# Side-chain edits in a minibinder against a DUF985 domain-containing protein

The target was a DUF985 domain-containing protein: MNSHESDEQDGTATAEALAAHFSLTPLPREGGRFRRLWAGPPRADGRPEGTAIVMLLTASPDDYSALHRLPSDEIWHHYLGDPLHLLLLHPDGTATTPVLGPDVLGAGQHVQLTVPAGTWMGARVAPGGAWTLFGCTMAPGYTDAGYEHGDAEALARAHPRHAATIRELGR

The starting minibinder was: EIKVKKLYIILRDKEGNEKKEDLLPNFGIEGQPITEDDKSMLKDYIEYYKKKGYKASFIIEDEKGNRYNLEV

The two are predicted to dock like this:
Amino acid sequence: MNSHESDEQDGTATAEALAAHFSLTPLPREGGRFRRLWAGPPRADGRPEGTAIVMLLTASPDDYSALHRLPSDEIWHHYLGDPLHLLLLHPDGTATTPVLGPDVLGAGQHVQLTVPAGTWMGARVAPGGAWTLFGCTMAPGYTDAGYEHGDAEALARAHPRHAATIRELGR
Amino acid sequence: EIKVKKLYIILRDKEGNEKKEDLLPNFGIEGQPITEDDKSMLKDYIEYYKKKGYKASFIIEDEKGNRYNLEV
């Protein structure tokens, strides 16, 4: 067994063991697998006071967080595994590409990253990585009514410098 | 309204084979009813699994173990 094949099998096996450990299920439109570990009590409008999920993405070509937008801030938290590359398309028309990961002092990665309300966001495991386990928290909590799925062609036209990446994060 | 203990997705293939998974950790709150917002997410699972060759349906179970079909 050569070390590269063993490393890839170990990374895949570890990702699937984590998915089983947390009882992760698919996230149909966004992609990836998740489990909601906490939801706060309902507000007067029925929305949870907050929500927290754990989420897993792997290097599989279809396993990315497709571009989407939420009406409230969402905080992304790196927990385990490889860095995660994000694309953020901001309401003012600018774009940024932060990296969620543990190498804060060397590579300027973020262990915790706030995506402001109204920002289009998508993510994929860093090139060369196998998997990322991370969290997303919202206050007020997530509702499906607030989820907006991105139209990749429309977003690519609006952000031509990032069009290739936008299309890769379309679903 | 039924206060849920379990929320099952039932996946049936074209040959009639079934498999079952508890989704409650991701939807609703134990001891409370399934909301319309929860049902919106469950509708996405119907389409997701249809593309994988399954017909999906949902069953809820209360604290006493009584089971009910959940219309989505």
């Amino acid at each position: 067994m050569n070390s590269h094949e063993s490393d890839e099998q170990d990374g895949t096996a570890t990702a699937e063991a984590l998915a089983a450990h947390f009882s992760l299920t698919p996230l149909p439109r966004e992609g990836g697998r998740f489990r909601r570990l906490w939801a706060g009590p309902p507000r007067a409008d029925g929305r949870p006071e907050g929500t927290a999920i754990v989420m897993l993405l792997t290097a599989s070509p279809d396993d990315y967080s497709a571009l989407h937008r939420l009406p409230s801030d969402e905080i992304w938290h790196h927990y385990l595994g490889d860095p995660l590359h994000l694309l953020l398309l901001h309401p003012d028309g600018t774009a940024t590409t932060p990296v969620l990961g543990p190498d804060v002092l060397g590579a300027g990665q973020h262990v915790q990253l706030t995506v402001p309300a109204g920002t289009w966001m998508g993510a994929r495991v860093a090139p060369g990585g196998a998997w990322t386990l991370f969290g997303c928290t919202m206050a007020p909590g997530y509702t499906d009514a607030g989820y907006e799925h991105g139209d990749a062609e429309a977003l690519a036209r609006a952000h031509p410098r990032h069009a290739a990446t936008i299309r890769e994060l379309g679903r | 309204e039924i206060k849920v203990k379990k929320l099952y997705i039932i996946l049936r293939d074209k040959e009639g084979n079934e498999k079952k998974e508890d989704l409650l950790p991701n939807f609703g709150i134990e001891g409370q009813p399934i909301t319309e917002d929860d049902k919106s997410m469950l509708k996405d699972y119907i389409e997701y699994y249809k593309k994988k060759g399954y017909k999906a349906s949902f069953i809820i179970e209360d604290e006493k173990g009584n089971r009910y079909n959940l219309e989505v």

Nothing here was measured in the lab; all structures and binding effects are computational predictions.

## Design 1: L23→E/M41→F

Relative to the starting design, L23→E/M41→F made the predicted interaction with the target stronger. M41, in the binder's first helix, had rested against target F34 and D144. Phenylalanine kept both contacts and also reached target P28, so an aromatic ring may have filled this partly nonpolar spot better.

On the binder's second strand, E23 only grazed target T25, which leucine had leaned on, and binder L24 took up that contact. The gain could not be assigned to either edit alone. Both were carried forward in the best design so far.

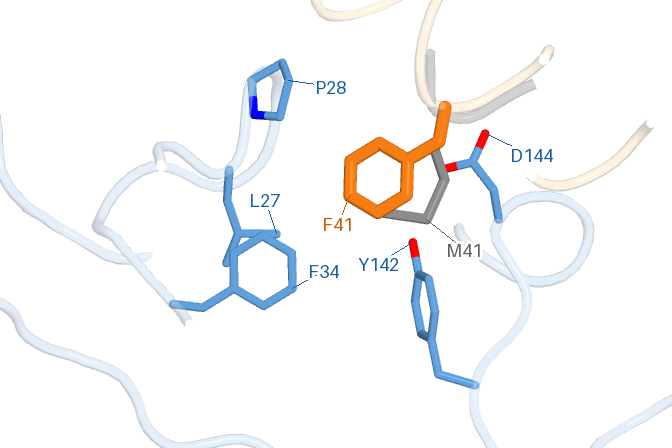
Binder M41→F beside target P28, F34 and D144, with the old side chain gray, the new one orange and target residues blue. Only one of the repeated predictions is pictured each time, with dashes for its possible hydrogen bonds; the text counts only contacts that most of the models share.

## Design 2: F41→Y/Y48→E

With F41→Y/Y48→E, affinity was expected to decrease sharply from that of the best design so far. Binder F41 had touched target P28, F34 and D144, while Y48, further along the same helix, had lain against target P26 and P28. The variant could not be placed reliably, so its contacts were unknown. Aromatic rings stack well on prolines, and a charged glutamate was plausibly a poor substitute.

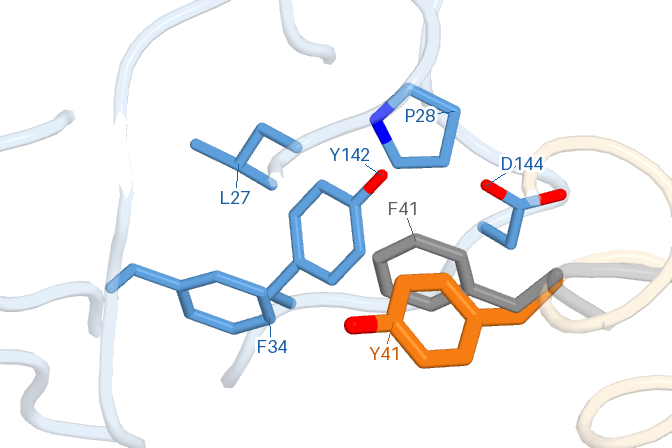
Binder F41→Y, laid onto the earlier design's pose, near target P28, F34 and D144.

## Design 3: D37→T/Y45→I

The D37→T/Y45→I variant's predicted affinity sank far below that of the best design so far. In the binder's first helix, D37 had hydrogen-bonded to the backbone of target D144 and A145, and Y45 to the backbone of target P26. No dependable pose emerged. Threonine lacks the carboxylate that suits backbone NH groups and isoleucine has no hydroxyl, so either edit may have removed an anchor.

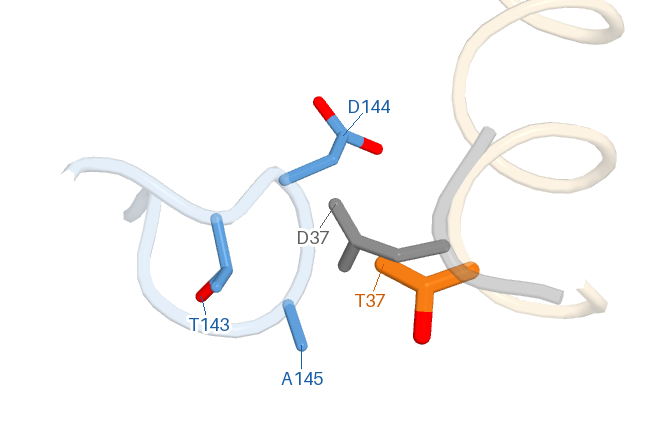
Binder D37→T, laid onto the earlier design's pose, beside target T143, D144 and A145.

## Design 4: N26→M/Y49→F

Introduced into the best design so far, N26→M/Y49→F produced a large loss in modelled binding. From a binder loop, N26 had hydrogen-bonded to target T25 and the backbone of target F34 and R36. Methionine, which has no side-chain amide, merely brushed R36.

F49 on the binder helix settled against target P26, which tyrosine had hardly reached. However, the pose shifted, and binder D37 lost its bond to the target D144 backbone. The loop's hydrogen bonds may have helped position the whole binder.

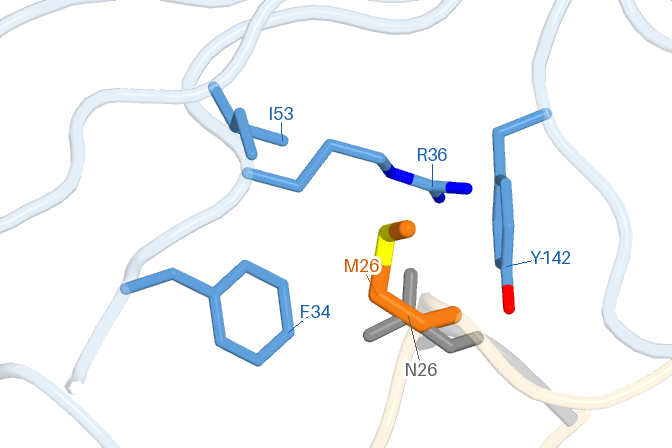
Binder N26→M near target F34, R36, I53 and Y142, with the old binder laid onto the new pose.

## Design 5: F41→M/Y45→L

With F41→M/Y45→L, the modelled complex seemed much more loosely bound than the best design so far. Going back to methionine at binder position 41 gave up the contact with target P28. Binder L45 still touched target P26 and P28 but lost tyrosine's bond to the P26 backbone. Aliphatic side chains apparently could not stand in for this aromatic pair.

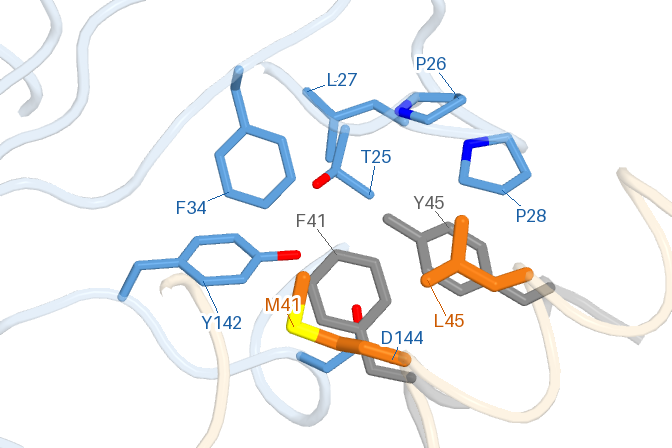
Binder F41→M/Y45→L with target P26, P28, F34 and D144.

## Design 6: F41→E/Y45→F

Relative to the best design so far, F41→E/Y45→F made the computed interaction weaker. Binder E41 formed a salt bridge with target R36, but it left target P28 and F34 and put a negative charge near target D144. Binder F45 stayed against target P26 and P28 without the backbone hydrogen bond. The salt bridge may explain why this loss was milder than the previous one.

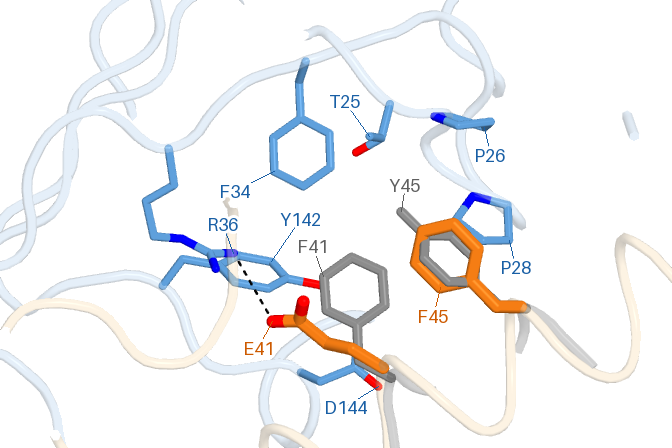
Binder F41→E/Y45→F with target P26, P28, F34, R36 and D144.

## Design 7: E23→W/D37→Q

After E23→W/D37→Q, affinity was predicted to fall steeply from that of the best design so far. Binder E23 had made little contact, whereas D37 had sat against target T143 and D144 and bonded to the nearby backbone. Without a trustworthy pose, the cause stayed open. A longer, neutral glutamine may have fitted that site poorly, or tryptophan's bulk may have interfered.

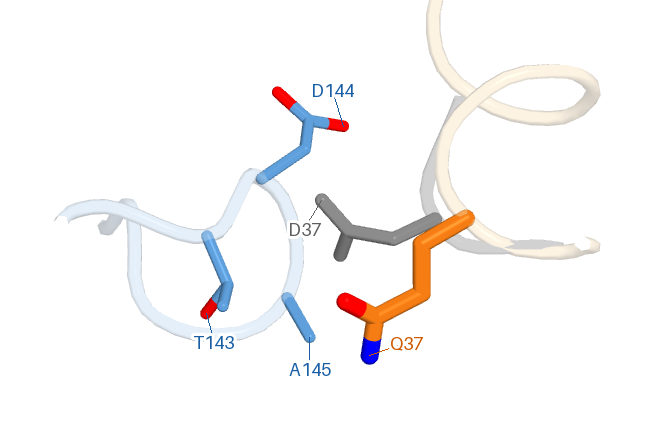
Binder D37→Q, laid onto the earlier design's pose, next to target T143, D144 and A145.

## Design 8: P25→A/N26→R

The P25→A/N26→R variant's computed affinity dropped far below that of the best design so far. Binder P25 had rested on target R35, which alanine only skimmed. Binder R26 lost asparagine's hydrogen bonds and scarcely met target R35 and R36. Binder Y45 gained a bond to target T25, but both loop positions had lost their grip. A long cationic side chain was probably ill suited beside two arginines.

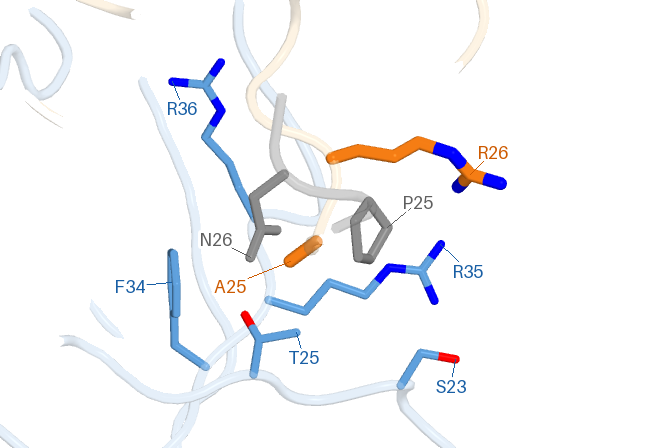
Binder P25→A/N26→R with target T25, F34, R35 and R36.

## Design 9: S40→Y/Y48→S

Added to the best design so far, S40→Y/Y48→S produced a large loss in predicted binding. On the binder helix, S40 had hydrogen-bonded to target D144 and Y48 had covered target P26 and P28. The new placement was too uncertain to read. Serine was probably too small to cover those prolines, though tyrosine at binder position 40 could also have contributed.

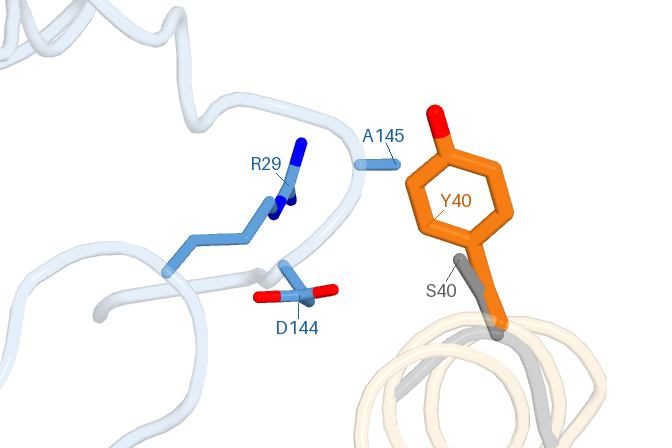
Binder S40→Y near target R29, D144 and A145.

## Design 10: F41→Y/D44→G

With F41→Y/D44→G, the predicted complex seemed far looser than the best design so far. Binder Y41 kept phenylalanine's contacts with target P28, F34 and D144. Binder G44 lost aspartate's salt bridge to target R29 and most of its contact with P28. That made position 44 the likelier cause, especially as glycine tends to destabilize helices, but the edits were not tested separately.

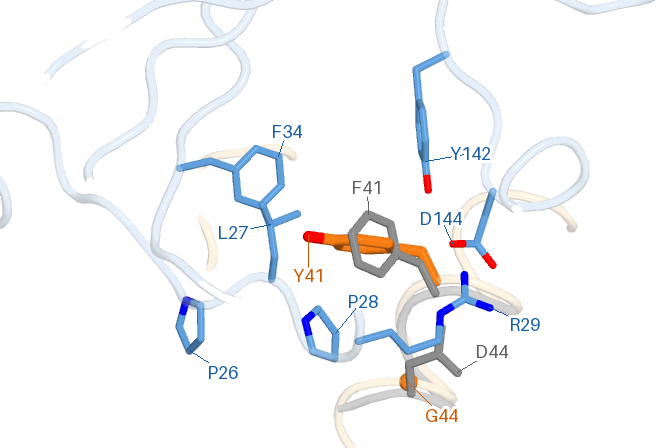
Binder F41→Y/D44→G with target P28, R29, F34 and D144.

## Design 11: F41→I/Y48→V

Compared with the best design so far, F41→I/Y48→V made the modelled interaction much weaker. Between them, the two binder rings had covered target P26, P28 and F34. No convincing arrangement was found for the variant. Isoleucine and valine are shorter and β-branched, so they may have failed to reach that surface from the helix.

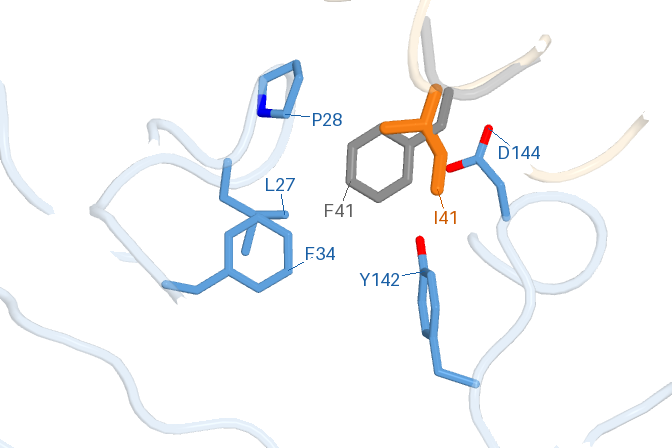
Binder F41→I near target L27, P28, F34 and D144.

## Design 12: P25→I/Y45→D

With P25→I/Y45→D, affinity was expected to decrease greatly from that of the best design so far. Binder P25 had touched target R35, and binder Y45 had lain across target P26 and P28. The new contacts could not be established. Plausibly, aspartate put a charge against nonpolar rings, while removing proline loosened the binder loop.

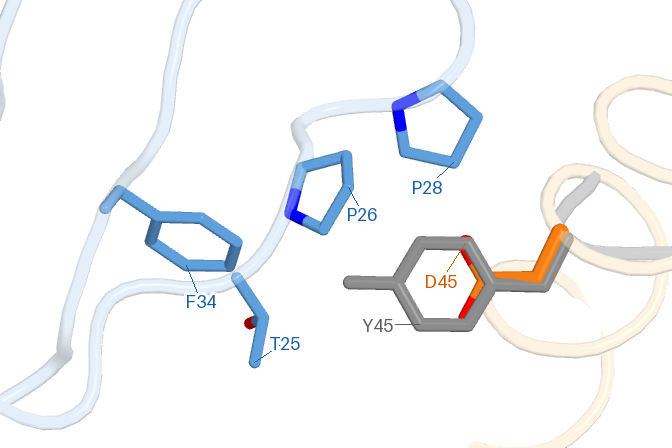
Binder Y45→D, laid onto the earlier design's pose, near target T25, P26, P28 and F34.

## Design 13: F41→Y/Y49→V

The F41→Y/Y49→V variant's predicted affinity fell far below that of the best design so far. Binder Y41 hydrogen-bonded to target T25 and the P26 backbone, while binder Y45 lost its own bond to that backbone and its contact with target P28. Binder V49 made no lasting contact where tyrosine had grazed P26. In this variant, the new tyrosine seemed to compete with Y45 for the same partner.

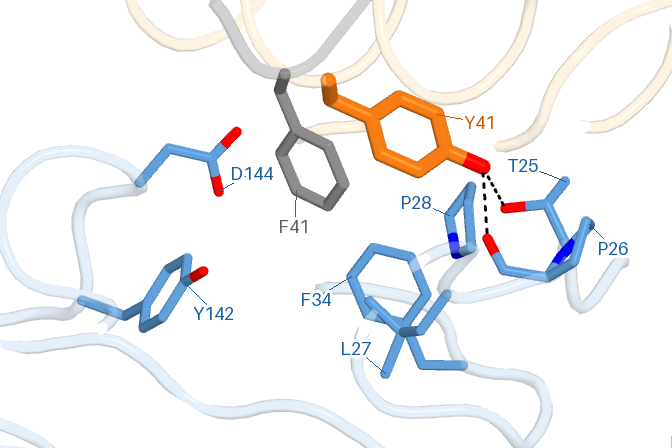
Binder F41→Y with target T25, P26, P28, F34 and D144.

## Design 14: N26→D/Y48→F

Introduced into the best design so far, N26→D/Y48→F produced a large loss in computed binding. Binder F48 stayed on target P26 and P28. Binder D26 gained a salt bridge to target R36 but lost asparagine's hydrogen bonds. The pose moved, and binder D37 let go of the target D144 and A145 backbone. Aspartate matches asparagine in size but lacks its NH₂ donor, which suggested that the amide itself mattered.

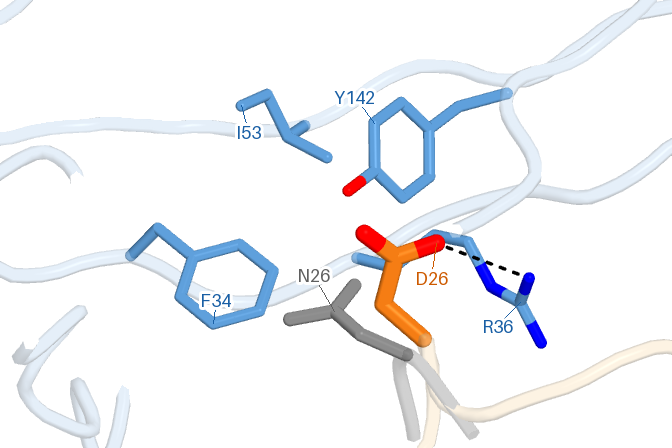
Binder N26→D near target F34, R36, I53 and Y142, with the old binder laid onto the new pose.

## Design 15: I29→K/S40→H

With I29→K/S40→H, the modelled complex seemed more tightly bound than the best design so far. Binder H40 hydrogen-bonded to target D144, as serine had, and also nestled against it. Binder loop position 29 had no steady target contact before or after, and binder F41 lost its contact with target P28. Histidine's added surface was a plausible reason for the gain, though an indirect effect of lysine remained possible. Both edits were carried forward.

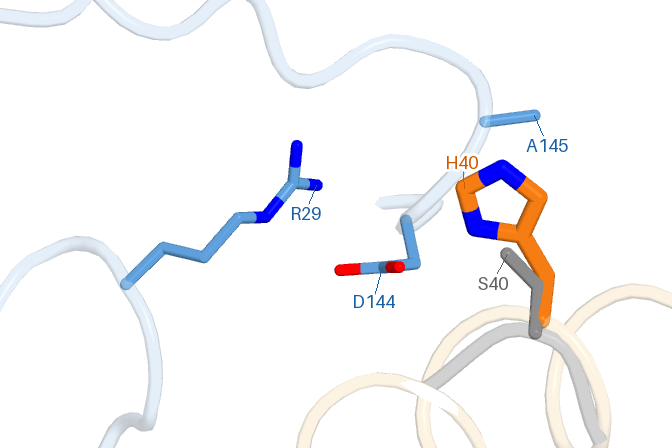
Binder S40→H beside target R29, D144 and A145.

## Design 16: N26→M/K29→N

Relative to the best design so far, now carrying K29 and H40, N26→M/K29→N made the predicted interaction much weaker. Binder M26 still touched target F34 and bonded to target R36 through its own backbone. However, asparagine's bonds to target T25 and the F34 and R36 backbone were gone, and binder N29 only brushed R36. The missing amide at position 26 again looked responsible.

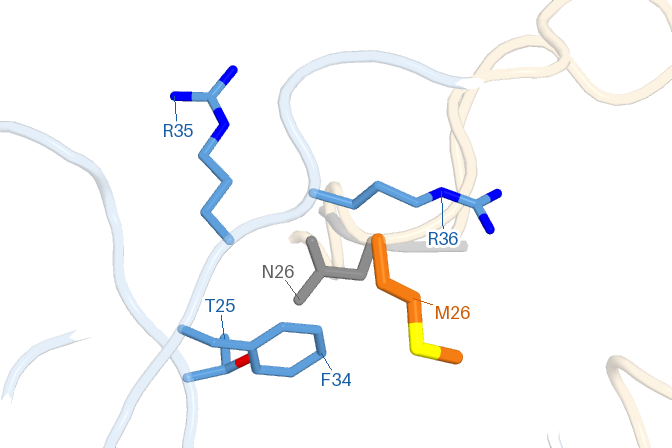
Binder N26→M with target T25, F34, R35 and R36.

## Design 17: F41→Y/Y45→M

After F41→Y/Y45→M, affinity was expected to drop sharply from that of the best design so far. Binder M45 touched target P26 and P28 but lost the bond to the P26 backbone. Binder Y41 took over that bond and made another to target T25, while binder N26 lost its bonds to T25 and the target F34 backbone. The added hydroxyl appeared to come at the expense of the existing network.

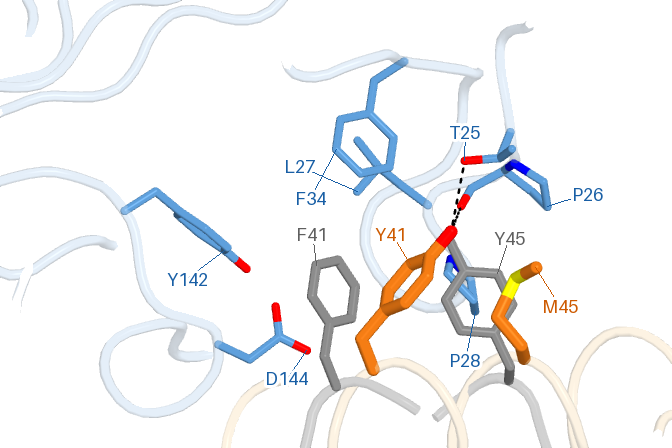
Binder F41→Y/Y45→M with target T25, P26, P28 and F34.

## Design 18: K29→M/Y45→I

The K29→M/Y45→I variant's computed affinity sank far below that of the best design so far. Binder K29 had no steady partner, while binder Y45 had bonded to the target P26 backbone and rested on P28. The pose was unreliable, so losing the tyrosine was only the likelier explanation.

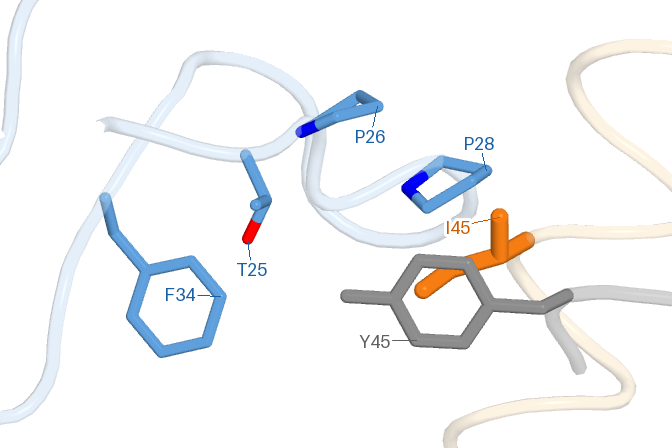
Binder Y45→I near target T25, P26, P28 and F34.

## The best design and what the target wants

Design 15 was the best overall. It carried L23→E/I29→K/S40→H/M41→F, had a confidently modelled interface, and was predicted to bind far better than the start.

Its sequence was: EIKVKKLYIILRDKEGNEKKEDELPNFGKEGQPITEDDKHFLKDYIEYYKKKGYKASFIIEDEKGNRYNLEV

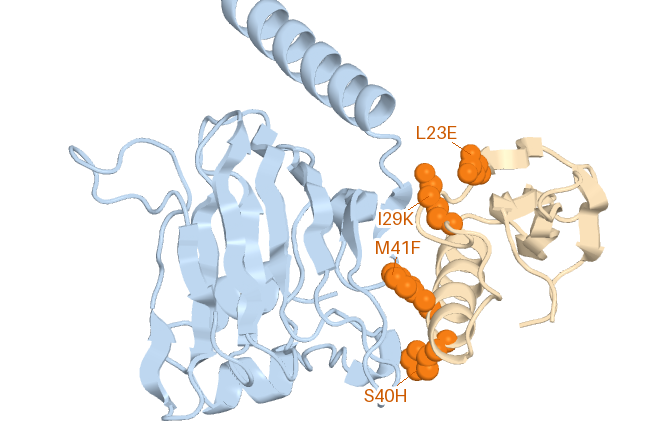
The whole final complex, with the target pale blue, the binder pale orange and side chains that differ from the start as orange spheres.

Because edits came in pairs, preferences at single positions remained inferences. The predictions favored an aromatic face on the binder helix: F41 against target L27, F34 and D144, Y45 on target P28 with a bond to the P26 backbone, and Y48 over both prolines.

Around that face, they favored well-matched polar groups. Binder N26 offered an amide to target T25 and the F34 and R36 backbone, with binder P25 resting on target R35. Binder D37 offered a carboxylate to the target D144 and A145 backbone, binder H40 a polar ring to D144, and binder D44 a negative charge to target R29.

The predictions argued against replacing binder N26, D37, D44 or Y45, and against trading the aromatic rings for small, aliphatic or acidic side chains. Every design with tyrosine at binder position 41 also fared much worse. New salt bridges or hydrogen bonds did not improve predicted binding when the existing bonds to the target backbone were lost.